Interviewer: The target is a YbaB/EbfC family DNA-binding protein from a Saprospirales bacterium, or possibly one domain of it: MFGDLMARMEGAKVEVAEKLKNLIISKSDLNGWVKVELGGDRQIKDIHISQELIEKGEADLIEDILTNVLNDAMAEAAAKEKEIMEEMAGKVMPGGLGGLKGLFG

The starting design is an 86-residue minibinder: GEEEKEILKLAEKLEKKLAKAIKYAKEASDIFFMLEFIEKLLKKVEKAKGKSEKEREEIAKEILKDLKEFENSPKFKELEEEAKNN

Predicted structure:
Amino acid sequence: MFGDLMARMEGAKVEVAEKLKNLIISKSDLNGWVKVELGGDRQIKDIHISQELIEKGEADLIEDILTNVLNDAMAEAAAKEKEIMEEMAGKVMPGGLGGLKGLFG
Amino acid sequence: GEEEKEILKLAEKLEKKLAKAIKYAKEASDIFFMLEFIEKLLKKVEKAKGKSEKEREEIAKEILKDLKEFENSPKFKELEEEAKNN
């Protein structure tokens, strides 16, 4: 039991690191005018602005849409990171502190 | 005996609190904070492997102290309070 729990903890940590490393969040506005891509450390990997939106010539519109799409993407990235950590917790809990019985045997 | 019973009692109580706090945690880092504490304790148990009964008793005293300190830490109390609001 104790040795298995430590192995589960180590395996879960490796799995979490891989999932976070490979996490990609893609978000777009409803019209497809702005698309953003985030990585697992909340790094902005790409921003795409459609030619259609550029041709409107309205910088304020571009800024407003990009801000909204970025905020939406950041919220989803936080949710995905949390989901990944909850999955790790599920592999360690319940019985995670049950490993303390190893002191007595 | 006496320390063993106290450790297991506190661990059982704390595990229930951890499960609830993890369920309602707002951030991935909050969950990580709680899982790191579990890992810290398990590493101390691993360190106790092959030690004398007296040495294991000393490690048990450290673990008991760690359990009490974590349960009363400002960060964990904050996470408990967040869980109570759900």

Where do they meet?

Designer: The binder's helices cover a largely hydrophobic site formed by the target's Phe2 to Lys13 and Glu81 to Phe104. Every structure and outcome here comes from computation, with nothing measured in a lab. Each mutant is compared with the parent, the best design so far.

Interviewer: What does E4M/L41D/R56G do?

Designer: It is computed to be unfavorable. In binder helix 1, Met4 keeps glutamate's contact with target Phe104 and adds Leu103. But Asp41 in helix 2 only grazes target Leu100, which leucine packs against, and Gly56 in helix 3 loses a faint touch on Leu103. A charge beside Leu100 is a plausible cost.

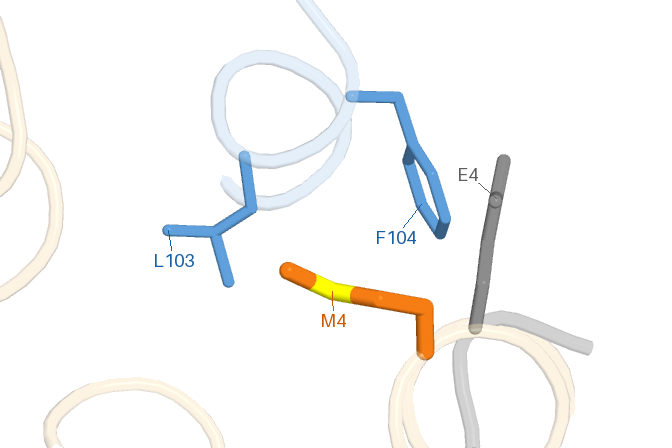
E4M near target Leu103 and Phe104, with the old side chain gray, the new one orange and target residues blue. Each close-up shows one of several predicted models, with close polar atoms joined by dashes; the text goes by what most predictions agree on, which may be fewer bonds.

Interviewer: And L8E/E39A/L41I?

Designer: That is predicted to be very harmful, leaving no reliable binding arrangement. In the parent, binder Leu8 lies against target Lys101 and Phe104, and binder Glu39 forms a salt bridge with target Lys13. Charging the first position and removing that bridge may both hurt, while isoleucine could fit target Leu100 differently.

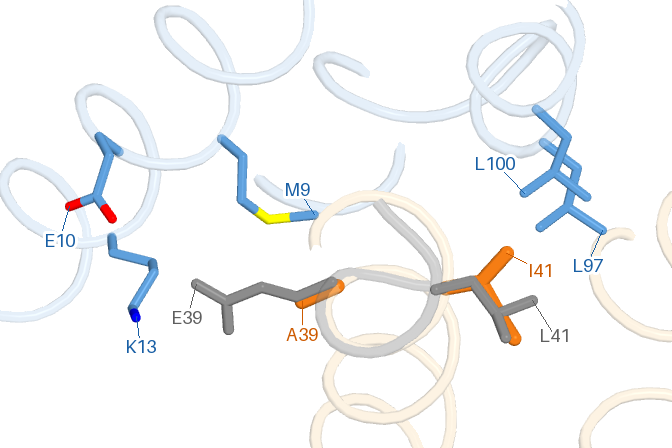
E39A/L41I laid onto the parent's pose, near target Met9, Lys13, Leu97 and Leu100.

Interviewer: How about L35E/E39V/R56I?

Designer: This mutant is computed to be strongly unfavorable, with no dependable placement on the target. Binder Leu35, in helix 2, normally rests on target Met88 and Ala89, where glutamate would probably be costly to bury. Valine also cannot bridge to target Lys13. Binder position 56 has little contact to lose.

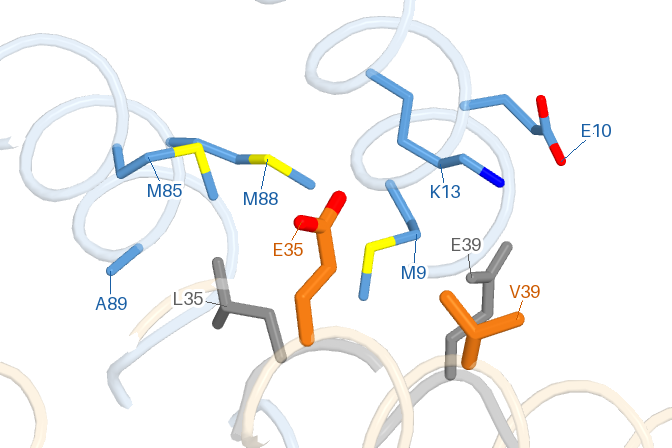
L35E/E39V laid onto the parent's pose, near target Lys13, Met88 and Ala89.

Interviewer: What happens with A28L/L42T/K49V?

Designer: It is predicted to be harmful. Binder Leu28 and Val49 keep the partners of the residues they replace. Thr42, in helix 2, retains target Leu5 and Met6 and gains Met9, but loses Phe2 and Gly99. A shorter, more polar side chain may fill this oily patch less well.

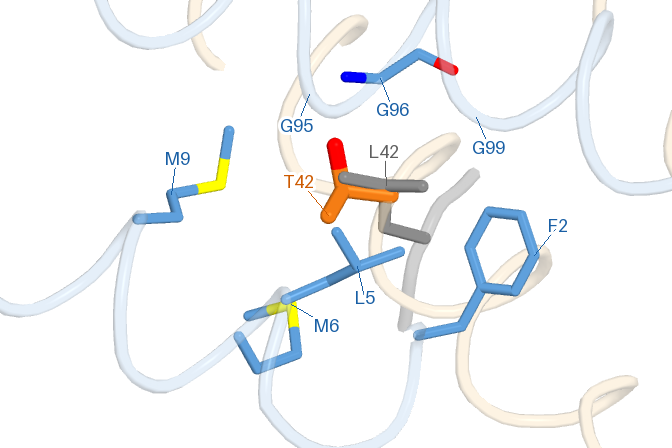
L42T among target Phe2, Leu5, Met6, Met9 and Gly99.

Interviewer: What about A25L/F32E/L42W?

Designer: The combination is computed to be highly unfavorable, and the complex cannot be modelled with confidence. Glutamate replaces the binder's Phe32 ring against target Met85, and tryptophan may be too bulky for Leu42's space. The binder's Ala25, in a loop, hydrogen-bonds to target Lys82 through its backbone, which leucine could in principle preserve.

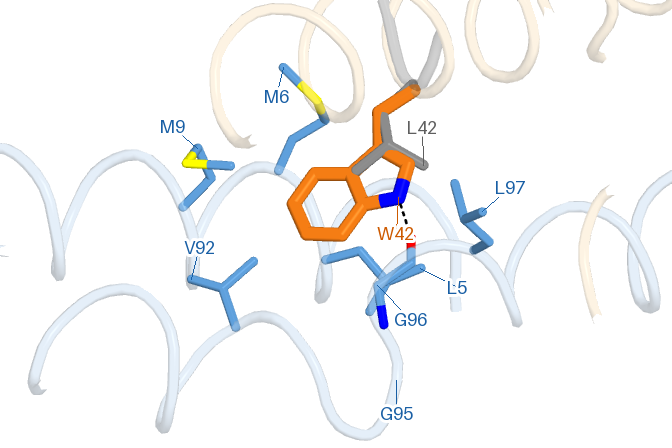
L42W beside target Leu5, Met6 and Met9.

Interviewer: And L8I/I31K/R56W?

Designer: It is predicted to be severely harmful, with no trustworthy pose. Binder Ile31, in helix 2, sits against target Met85, so lysine brings charge to a nonpolar contact. That seems the likeliest problem, though branching at binder position 8 or bulk at 56 could contribute.

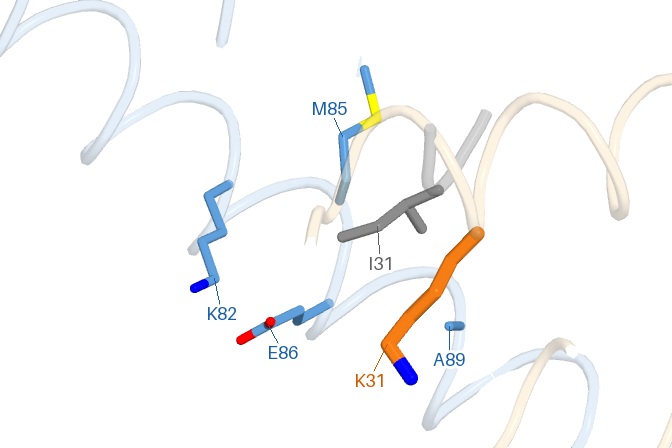
I31K near target Lys82, Met85, Glu86 and Ala89.

Interviewer: How does E4Y/A28Y/V45T fare?

Designer: It is computed to be very unfavorable, and its position on the target becomes uncertain. Binder Val45, in helix 2, nestles among target Phe2, Leu100, Gly102 and Leu103, poor company for threonine's hydroxyl. The tyrosines may also crowd target Phe104 and Met85.

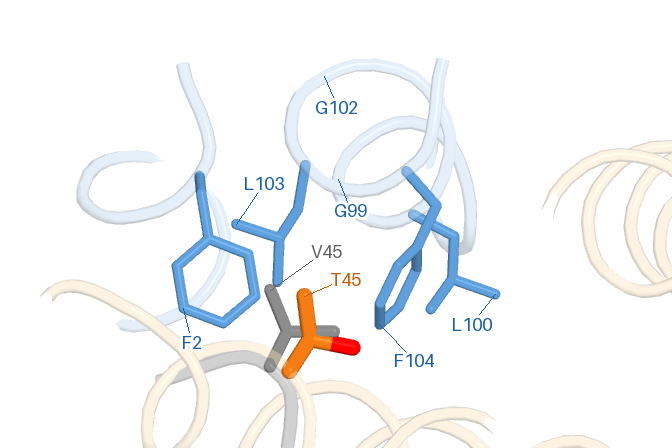
V45T among target Phe2, Leu100, Gly102 and Leu103.

Interviewer: What does E15N/I38V/I63V do?

Designer: This one is predicted to be helpful and becomes the parent. In binder helix 1, Asn15 keeps glutamate's hydrogen bonds to the backbone of target Gly95 and Leu97, while dropping the one to Gly96. Binder Val38 trades target Met93 for Gly96, and Val63 adds target Leu103. Binder Leu35 now also reaches target Val92 and Met93. Shorter side chains may let the surfaces settle together, though no change can be credited alone.

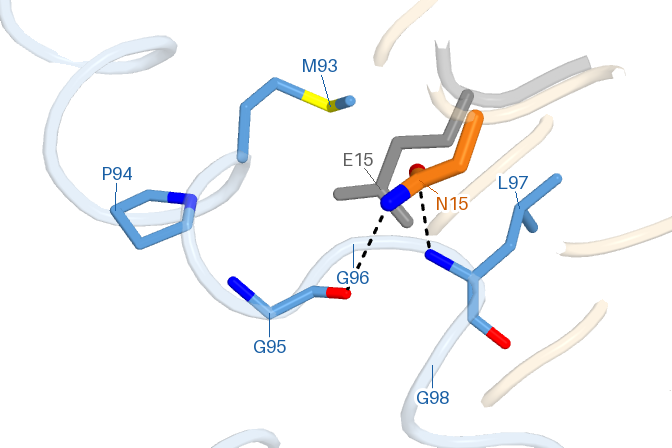
E15N beside target Met93, Gly95, Gly96 and Leu97.

Interviewer: And I7R/L42K/V45Y?

Designer: It is predicted to be very harmful, yielding no credible complex. Binder Ile7 lies on target Phe104 and binder Leu42 on target Leu5, so both new charges land at hydrophobic contacts. Tyrosine may also overfill the space around binder position 45.

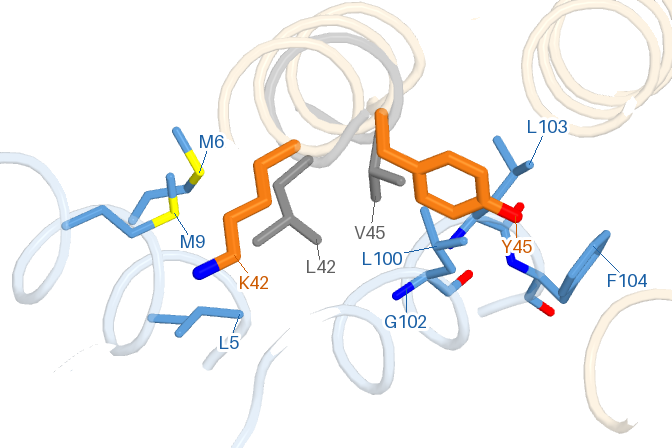
L42K/V45Y laid onto the parent's pose, near target Leu5, Met6, Leu100 and Leu103.

Interviewer: What about E39V/L41V/I59L?

Designer: That is computed to be unfavorable. Binder Val39 keeps target Met9 and escapes the like charge of Glu10, but gives up the Lys13 salt bridge. Binder Val41 retains target Leu97 and Leu100, while Leu59 in helix 3 slips off target Leu103. Either loss could explain the result.

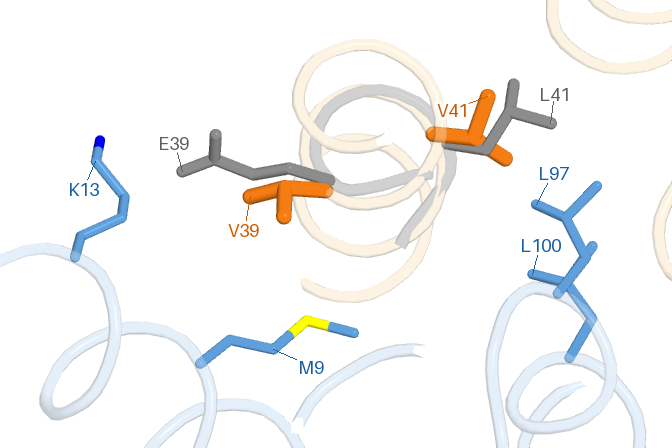
L41V/E39V near target Met9, Lys13, Leu97 and Leu100.

Interviewer: How about L8V/A11G/V45A?

Designer: It is computed to be favorable, so it is the new parent. Binder Val8 keeps target Lys101 and Phe104, and Gly11, like alanine, only brushes target Leu97 and Leu100. Binder Ala45 exchanges valine's partners for target Phe104, which binder Ala48 now meets too. Binder Ile7 and Leu42 pick up target Leu100. I infer that the extra room lets the target's tail repack.

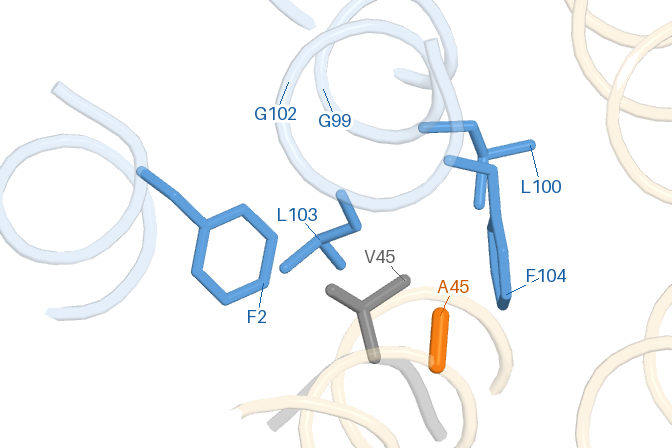
V45A near target Phe2, Leu100, Leu103 and Phe104.

Interviewer: What happens with E39D/L41M/E46R?

Designer: The mutant is predicted to be harmful. Binder Asp39 still bridges to target Lys13 but no longer packs against it, Met41 firms up contact with target Leu97, and Arg46 keeps target Phe2. Binder Val8 loses target Phe104. These modest shifts give no clear explanation.

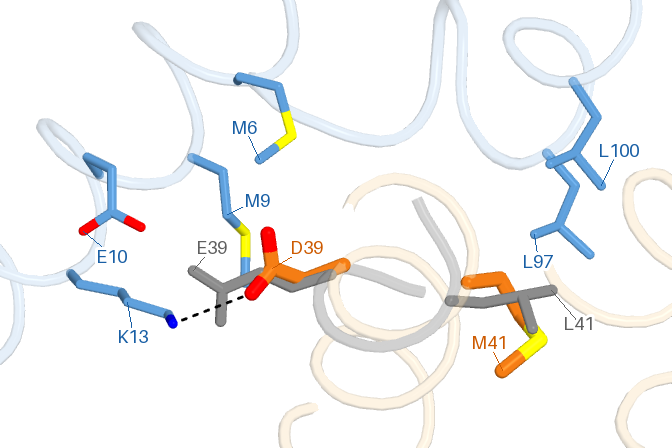
E39D/L41M near target Met9, Glu10, Lys13, Leu97 and Leu100.

Interviewer: And I22V/K26L/E39D?

Designer: It is computed to be strongly unfavorable, without a convincing pose. Valine may shorten the reach of binder position 22 toward target Met93, and leucine replaces a loop lysine that only skims target Lys82. Since binder Asp39 holds the salt bridge in the previous mutant, its length alone probably cannot explain this.

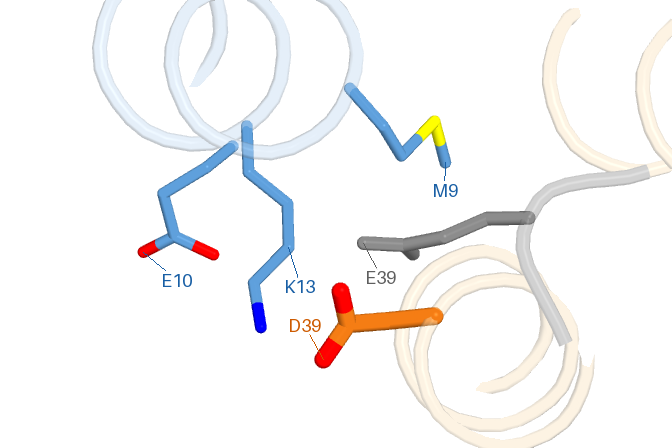
E39D beside target Met9, Glu10 and Lys13.

Interviewer: What does E4W/I31R/A48K do?

Designer: Together they are predicted to be highly harmful, and no reliable complex emerges. Arginine, like lysine earlier, puts charge against target Met85. Binder positions 4 and 48 both touch target Phe104, where tryptophan and lysine may demand too much room.

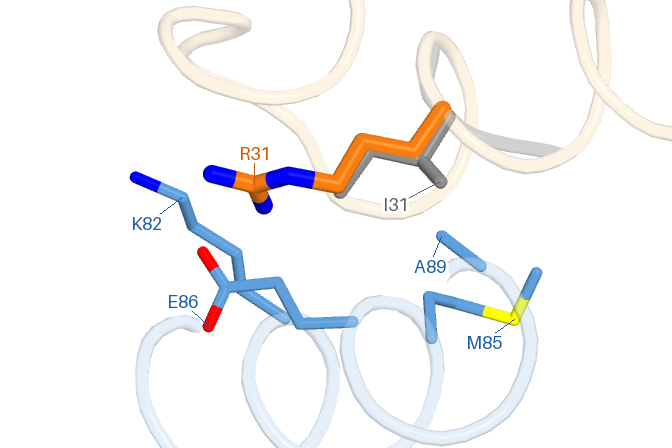
I31R laid onto the parent's pose, near target Lys82, Met85, Glu86 and Ala89.

Interviewer: How does N15Q/A45G/E46K fare?

Designer: It is computed to be unfavorable. Binder Gln15 keeps the hydrogen bond to target Leu97's backbone and adds one to Met93's, but stops packing against Leu97. Binder Lys46 retains target Phe2. Binder Gly45 has almost no contact with target Phe104, and Ala48 loses it as well. Glycine may remove too much, and it also tends to weaken helices.

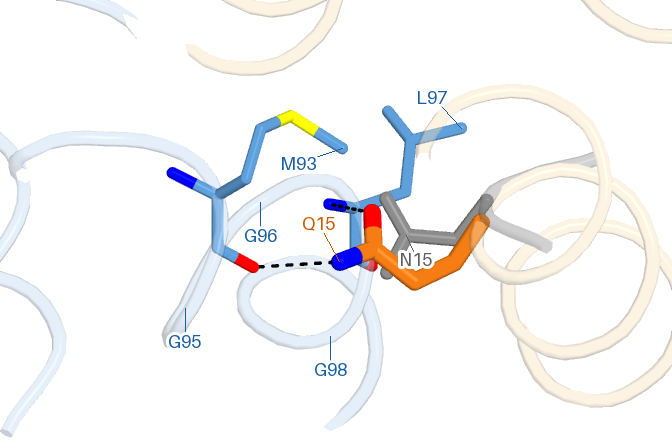
N15Q beside target Met93, Gly95, Gly96 and Leu97.

Interviewer: And I7V/A19S/K49I?

Designer: This is predicted to be helpful and takes over as the parent. Binder Val7 keeps target Leu100 and Phe104, and Ser19 stays at the fringe of target Met93. In the loop after binder helix 2, Ile49 meets target Phe2 and Leu103, where lysine has no steady partner. That hydrophobic contact is a plausible gain, as is a new salt bridge between binder Glu12 and target Lys101.

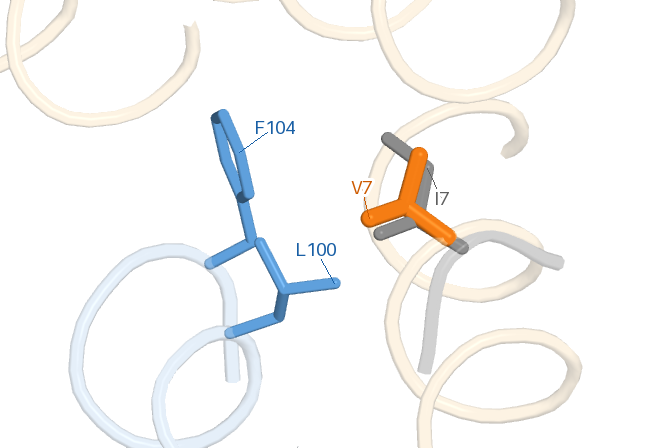
I7V beside target Leu100 and Phe104.

Interviewer: What about A28Q/F32W/I49V?

Designer: It is computed to be very unfavorable. Binder Trp32 keeps target Met85 and adds Lys13, Val16 and Met88. However, binder Gln28 loses target Glu81 and Lys82, Val49 loses target Phe2 and only grazes Leu103, and the bridge to target Lys101 disappears. The larger ring's extra reach apparently does not compensate.

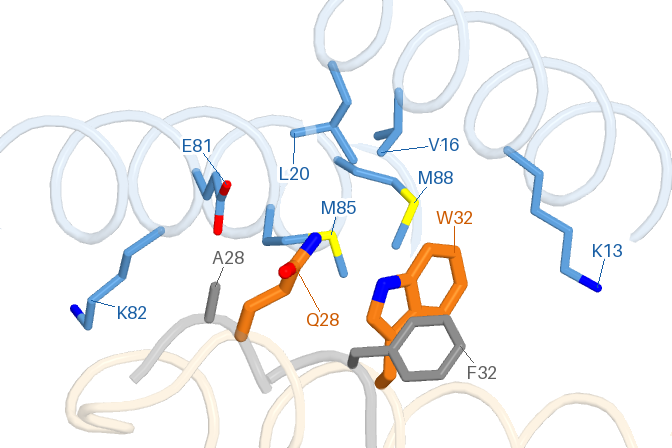
A28Q/F32W near target Lys13, Val16, Glu81, Lys82, Met85 and Met88.

Interviewer: How about L35F/A45T/A60K?

Designer: That mutant is predicted to be severely harmful. Binder Phe35 gains target Met9 and Lys13 but leaves Ala89 and Met93. Binder Thr45 adds target Phe2, Leu100 and Leu103, and Lys60 in helix 3 stays on target Phe104. Binder Val7 and Leu42 both lose target Leu100, suggesting that the added bulk disturbs the fit.

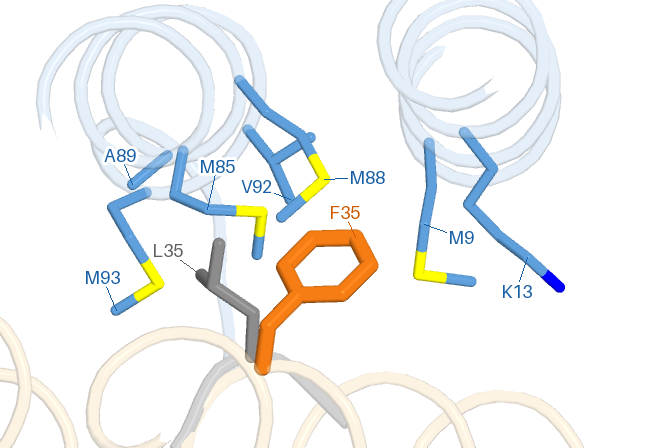
L35F among target Met9, Lys13, Met88, Ala89, Val92 and Met93.

Interviewer: And L35Q/E39K/A45Q?

Designer: It is computed to be strongly unfavorable, with no believable pose. Glutamines bring polar groups to binder positions facing target Met88, Val92 and Phe104. Binder Lys39 would face target Lys13, probably turning attraction into repulsion.

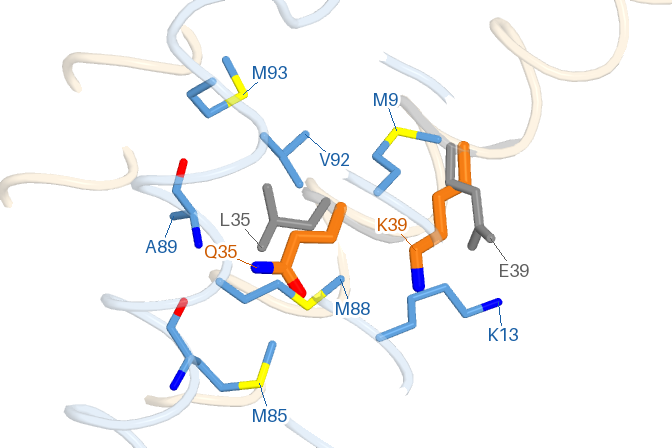
L35Q/E39K laid onto the parent's pose, near target Lys13, Met88, Val92 and Met93.

Interviewer: Which design comes out best overall?

Designer: The one combining E15N/I38V/I63V, L8V/A11G/V45A and I7V/A19S/K49I. It is predicted to be far better than the start, with a confidently modelled interface: GEEEKEVVKLGEKLNKKLSKAIKYAKEASDIFFMLEFVEKLLKKAEKAIGKSEKEREEIAKEVLKDLKEFENSPKFKELEEEAKNN

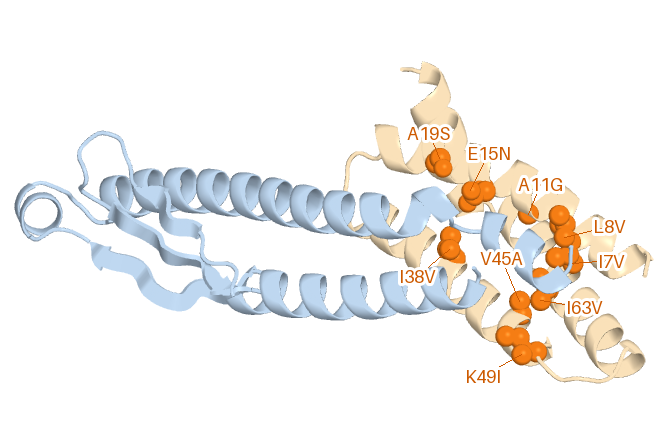
The whole final complex, with the target pale blue, the binder pale orange and side chains that differ from the start as orange spheres.

Interviewer: So what does this target want from a binder?

Designer: The predictions favor a closely fitted hydrophobic face, though the changes come in groups, so each preference is an inference. Binder Ile31 and Phe32 cover target Met85, Leu35 covers the patch from target Met88 to Met93, and Leu42 reaches target Phe2, Leu5, Met6, Met9 and Leu100. Binder Val38 and Leu41 rest on target Leu97.

Around target Phe104, they favor compact binder side chains, with valine at 7 and 8 and alanine at 45 and 48. Isoleucine at 49 supplies the reach to target Phe2 and Leu103. Polar binder residues suit sites with a specific partner: Asn15 for the target backbone at Gly95 and Leu97, Glu39 for target Lys13, and Glu12 for target Lys101.

They disfavor charged or polar replacements at binder positions 31, 32, 35, 41 and 42, larger rings at 32, 35 and 42, and replacing Glu39. At binder position 45, they lean against both glycine and anything larger than alanine.